Let's begin with a leucine. It sits on a loop of the circadian clock protein KaiB, our target, and side chains from all three helices of a 90-residue minibinder gather around it.

Here is the target: MTADALSLRLYVAGDGPNSREAIANLEAIRRDYLAVPCEVEIIDVFETPQRALEEGVLLTPMLVVERAGSREMIVGSLSEPGRVLARIGLGRGAGP

And here is the starting binder: SKEKLTEEEIKELEKKFAKLLKKQSELAEEFLVEPGKTEEKLKETFEELLEVAIILQPVKGIANVKAAKRKKKMYEKQLERYLKELKKRQ

Predicted starting complex, target first:
């Protein structure tokens, strides 16, 4: 049932300006472009640094995009939605 | 020996990773004020973070982190992109 499930994990560091911007931008992207079910999780590295270590997250904010065995990391506050959508695969007809 | 990392050493490295990650996030906020000096410190802290992650990878199975030089260079380019993005927001 979830063969191509999309998982988005946003790593942030506390509630500073960079964290707040990334969260707001992700919510806008999710609201405006992600009509299909996807798992969205926001992880504060100050609360759970072990999760950042396990995923190799060395910079925040960082969006980890996982789909069908493919894993990508997008650094920064997600200020350019077109780039994020292309990496998530909503561009349709992107390579394999 | 190949099991030369003791449980105590692993925990010390995990604590070091957490401290470095906090330092990295604080430096990213300082970058908005003093980017010239902060950039070098960000690079140094990033390299320490990557080194700890590489050491722990065989023991913890850390995703997408390898001891290969190619992976290290990819992370360095990621940091450069990050610094450019921060600069645009000032």
């Amino acid at each position: 049932m979830t063969a191509d499930a999309l998982s988005l994990r946003l790593y942030v560091a506390g509630d500073g300006p960079n964290s707040r911007e990334a969260i707001a931008n992700l919510e806008a992207i999710r609201r405006d472009y992600l009509a299909v079910p996807c798992e969205v999780e926001i992880i504060d590295v100050f609360e759970t640094p072990q999760r950042a270590l396990e995923e190799g997250v060395l910079l925040t904010p960082m969006l980890v995009v996982e789909r069908a065995g493919s894993r990508e990391m997008i650094v920064g506050s997600l200020s350019e939605p077109g780039r994020v959508l292309a990496r998530i695969g909503l561009g349709r007809g992107a390579g394999p | 020996s190949k099991e030369k990392l003791t449980e105590e050493e692993i925990k010390e490295l995990e604590k070091k990773f957490a401290k470095l990650l906090k330092k990295q996030s604080e430096l990213a906020e300082e970058f908005l004020v003093e980017p010239g000096k902060t950039e070098e410190k960000l690079k140094e802290t990033f390299e320490e973070l990557l080194e700890v992650a590489i050491i722990l990878q065989p023991v913890k199975g850390i995703a997408n982190v390898k001891a290969a030089k190619r992976k290290k260079k990819m992370y360095e380019k990621q940091l450069e992109r990050y610094l450019k993005e921060l600069k645009k927001r000032q």

That leucine is KaiB's L58, and next to it is another, L59. Every structure and binding outcome here is a computed prediction, and none comes from an experiment. Each round makes substitutions in the working design, the best binder so far. They come in pairs, so our explanations are inferences.

## Round 1

We start with R81→F and Y82→N, and the result is expected to be a weaker binder. On the binder's third helix, Y82 lies against target L59, T60 and V75 and hydrogen-bonds to the T60 backbone. The shorter asparagine loses T60, F81 only grazes target M73 and V75, and the binder shifts. Losing the tyrosine's reach may be the cost.

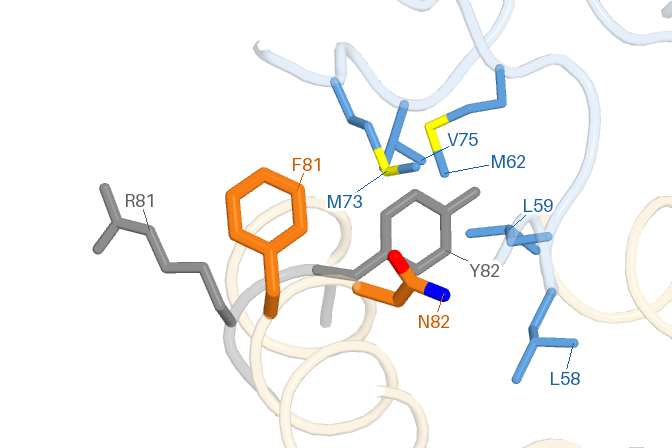
Y82→N and R81→F near target L59, M73 and V75, with old side chains gray, new ones orange and target residues blue. Here and below, any dashes link polar atoms that lie close in one sampled model; the description keeps to bonds found in a majority of the models.

## Round 2

With I62→K and Y75→V, predicted binding weakens. Binder loop position 62 makes no lasting contact either way. On the third helix, valine still meets target L58 but has no hydroxyl to replace the tyrosine's hydrogen bond to the target's G56 backbone, and the binder moves.

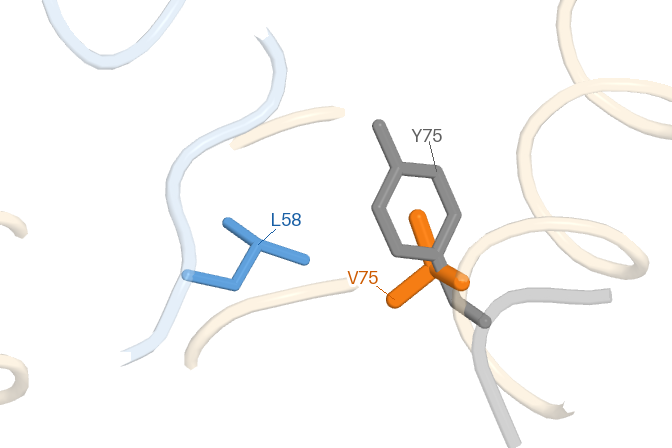
Y75→V beside target L58.

## Round 3

Next come F46→E and L79→V, for a binder expected to be weaker. The binder's F46, on the second helix, covers target L58 and L59, while glutamate holds neither. Valine at 79 hardly reaches L59. A charge is probably a poor partner for these greasy leucines.

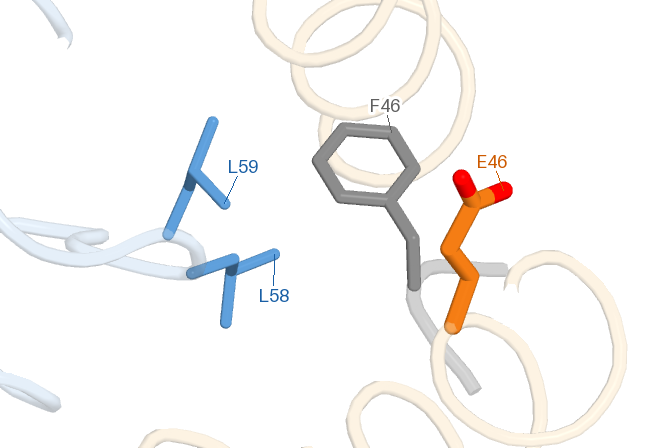
Binder F46→E beside target L58 and L59.

## Round 4

Pairing E29→H with Y82→M lowers the expected affinity. Position 29, on the first helix, only skims the target before and after. Methionine keeps target L59 but gives up V75 and the T60 hydrogen bond, and the pose changes. Hydrophobicity alone may not be enough at 82.

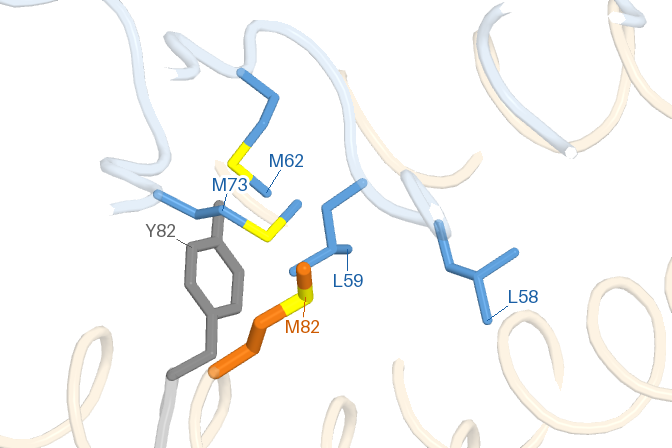
Y82→M near target L58, L59, M62 and M73.

## Round 5

K22→L and K88→R leave predicted binding about level, and we keep the starting design. Leucine trades target F46 for A13. Arginine preserves the salt bridge to target E80 but also presses against the positively charged R83, so gains and losses may cancel.

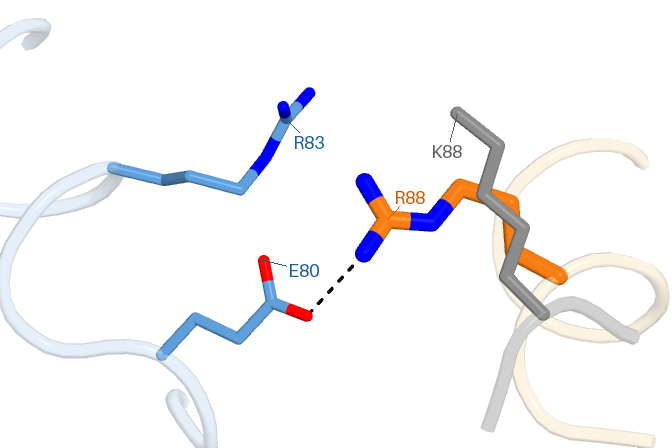
K88→R with target E80 and R83.

## Round 6

Now try K2→I with Y75→K: a weaker binder is expected. Loop position 2 stays off the target. Lysine retains both the contact with target L58 and the G56 hydrogen bond, so the local contacts don't explain the drop. Farther off, binder K88 loses its salt bridge.

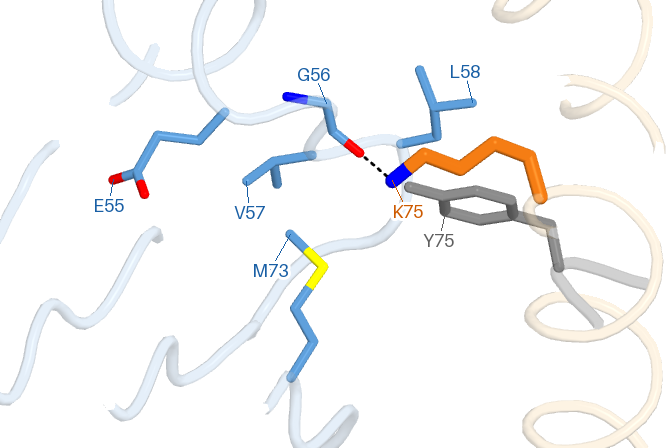
Y75→K near target G56, V57 and L58.

## Round 7

After R81→M and R89→H, the modelled binding is weaker. Methionine removes a positive charge near target R83, but histidine forfeits the salt bridge to target E21. The binder shifts and its K88 parts from target E80, suggesting that these charge pairs help steady the third helix.

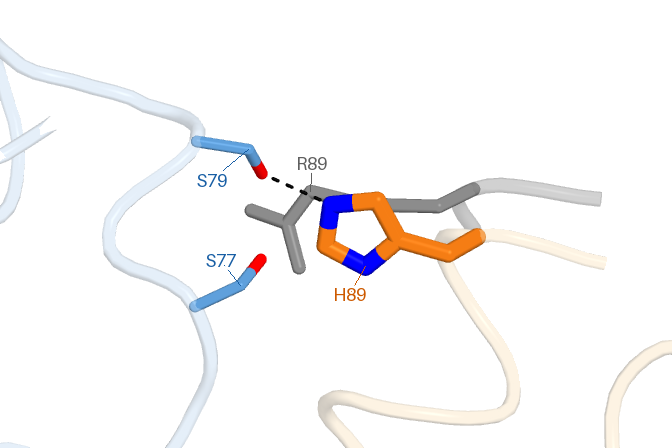
R89→H near target S77 and S79.

## Round 8

L79→I and L86→K are expected to make a far weaker binder. Beforehand, these third-helix leucines rest on target L59 and brush N18, respectively. Afterward the binder cannot be placed reliably, so we have no contacts to tell us whether the branching or the new charge is responsible.

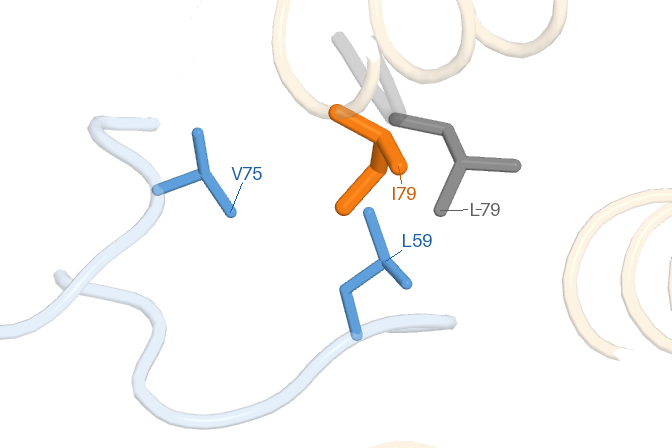
L79→I with target L59 and V75.

## Round 9

Next are L21→F and L32→Q, and the result is expected to be a stronger binder. On the first helix, L21 touches target V45 and L58. Phenylalanine keeps those and extends to V57, L59 and T60, while position 32 has no stable contact either way. Binder Q57 gains a hydrogen bond to the target's L53 backbone as Y75 loses its bond to G56. The larger ring plausibly fills the space along the loop better. Both substitutions enter the working design.

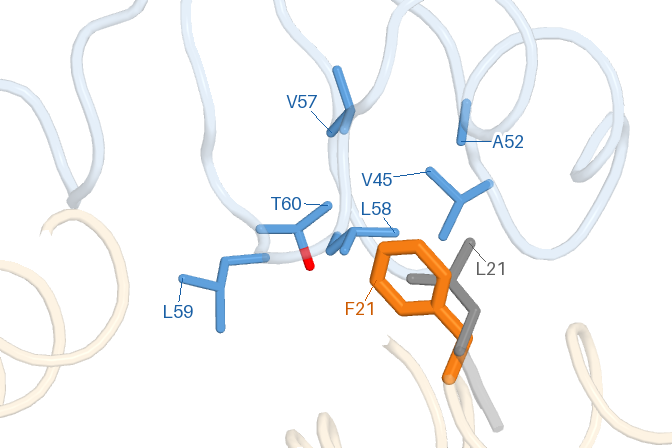
L21→F among target V45, V57, L58, L59 and T60.

## Round 10

With L56→M and R81→F, expected affinity falls. Methionine, on the second helix, keeps target L53, and F81 adds R83 to the existing V75 contact. The cost may lie elsewhere, since binder F21 loses target V57 and binder Q57 loses its hydrogen bond.

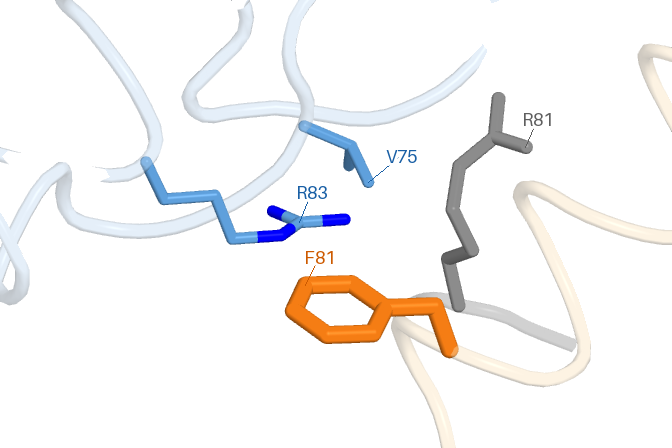
R81→F beside target V75 and R83.

## Round 11

F17→H and E29→P give what is predicted to be a much weaker binder. F17 spans target P49, L53 and L58, whereas the more polar histidine keeps only L53. Position 29 leaves target P17 and just grazes N18. Proline may also distort the first helix, and the whole binder shifts.

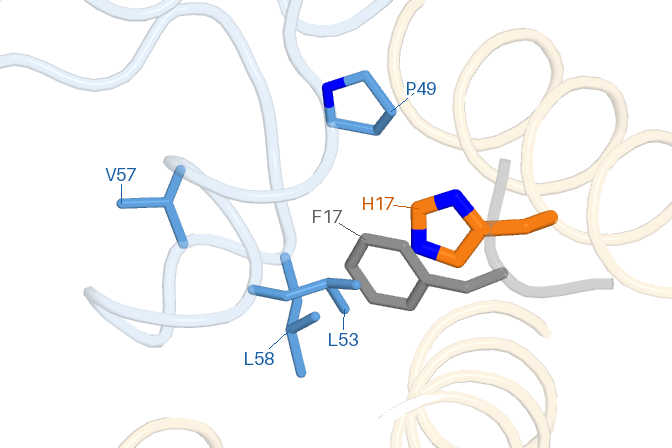
F17→H near target P49, L53, V57 and L58.

## Round 12

For K60→F with L79→F, the prediction is essentially unchanged binding. Position 60, on the second helix, moves from target Q50 to L53, and F79 meets target L59 more fully than leucine does. The added rings bring no evident net benefit, so neither is kept.

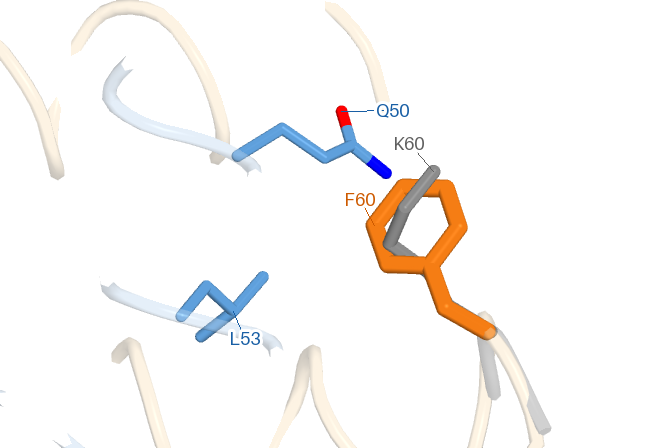
K60→F beside target Q50 and L53.

## Round 13

Combine K22→A with L49→F, and we expect a weaker binder. Alanine still touches target F46, and position 49 still touches L58. But binder F21 loses target V57 and L59, so perhaps the extra bulk on the second helix disturbs its fit.

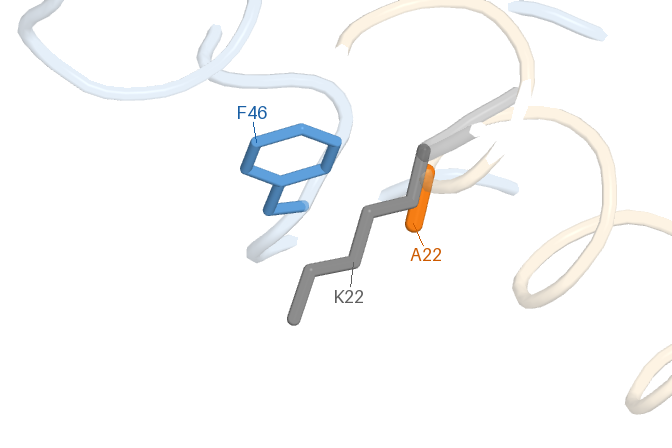
K22→A beside target F46.

## Round 14

F21→V and S25→E sharply reduce predicted binding. The ring that lies along target V57 through T60 is gone, and a charge replaces the small serine against target F46. Either could hurt, but there is no dependable model of the new complex to inspect.

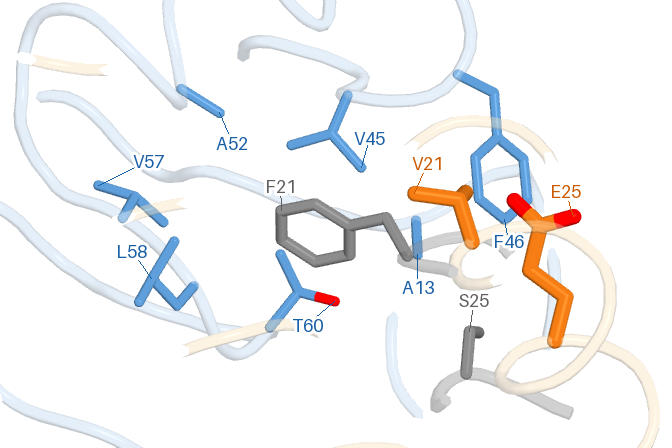
F21→V and S25→E with target V45, F46, V57, L58 and T60.

## Round 15

The variant with M74→E and Y75→F is expected to bind more weakly. Position 74 makes no steady contact, and phenylalanine meets target G56 and L58 just as tyrosine does. Nothing local explains it, though binder Q57 and K60 let go of target L53 and Q50.

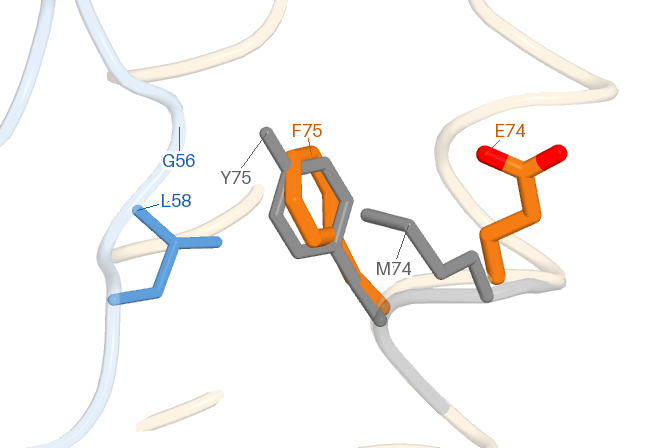
Y75→F and M74→E near target G56 and L58.

## Round 16

Now Y75→F comes with F46→L, and a far weaker binder is expected. Leucine still reaches target L59, while F75 keeps L58 but loses G56. Binder Q57 and K60 again disengage. Comparison with the previous round hints that the large ring at binder position 46 matters.

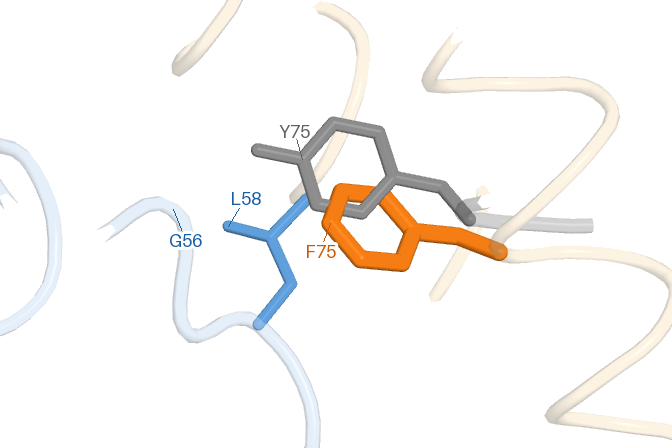
Y75→F beside target G56 and L58.

## Round 17

With K22→R and R81→E, predicted binding strengthens. Arginine lies against target F46 as lysine does, and glutamate loosens the contact with target V75. Those contacts hardly explain the gain. Arginine's flat charged group may suit the aromatic ring, and a negative charge may suit the neighborhood of target R83. We carry both into the working design.

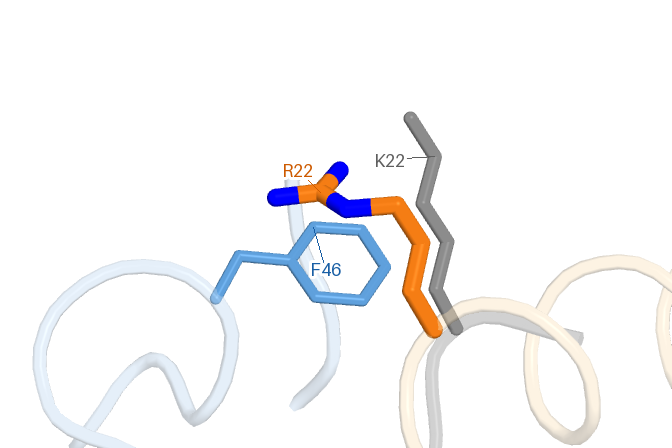
K22→R beside target F46.

## Round 18

E14→S and E29→Q yield a binder expected to be weaker. On the first helix, position 14 skims target Q50 either way. In the working design, E29 now hydrogen-bonds to the backbone of target N18. Glutamine makes no lasting contact, suggesting that the carboxylate is the better acceptor here.

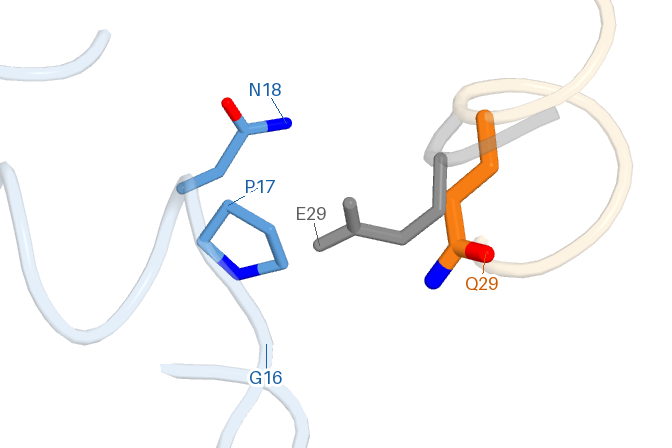
E29→Q near target G16, P17 and N18.

## Round 19

Take E14→A with E29→V, and modelled affinity drops. Alanine just brushes target P49. Valine settles against target P17, but its side chain cannot hydrogen-bond to N18. Binder Q24 gains a bond to the target's T60 backbone, apparently without making up the difference.

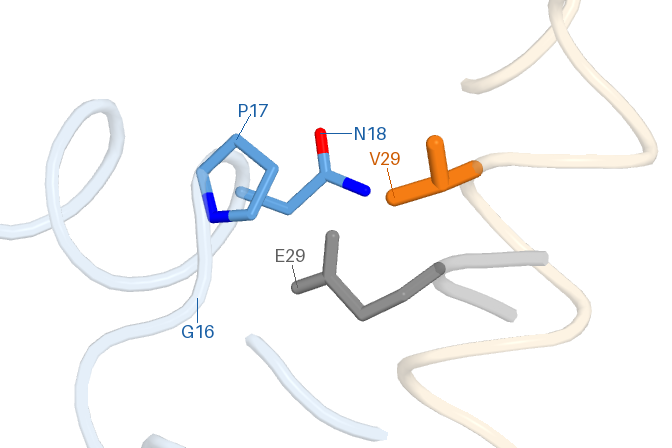
E29→V near target G16, P17 and N18.

## What KaiB wants from a binder

The best design is the one from round 17, carrying L21→F, K22→R, L32→Q and R81→E. It is expected to be a far stronger binder than the start, and its interface is modelled with confidence.

Here is its sequence: SKEKLTEEEIKELEKKFAKLFRKQSELAEEFQVEPGKTEEKLKETFEELLEVAIILQPVKGIANVKAAKRKKKMYEKQLEEYLKELKKRQ

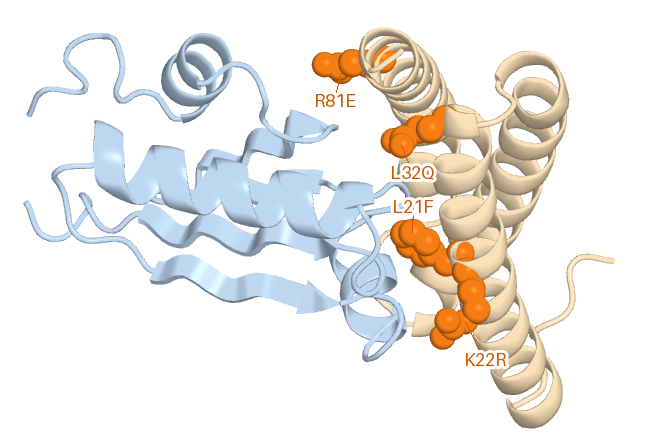
The final complex, with the target pale blue, the binder pale orange and side chains that differ from the start as orange spheres.

So what do the predictions favor? First, a hydrophobic enclosure for target L58 and L59. The binder builds it from aromatic rings at F17, F21, F46, Y75 and Y82, with the smaller L49, L50 and A53 alongside. Tyrosine is preferred at 75 and 82, and at 82 it also bonds to the target's T60 backbone.

Second, they favor matched polar groups around the rim: glutamate at 29 for the target's N18 backbone, arginine at 89 for target E21, and arginine at 22 against target F46, together with glutamate at 81.

No substitution is tested alone, so each preference is tentative. Still, the predictions argue against shrinking the core rings or swapping them for polar groups, against extra bulk at 49, and against giving up the glutamate at 29, particularly for a helix-breaking proline.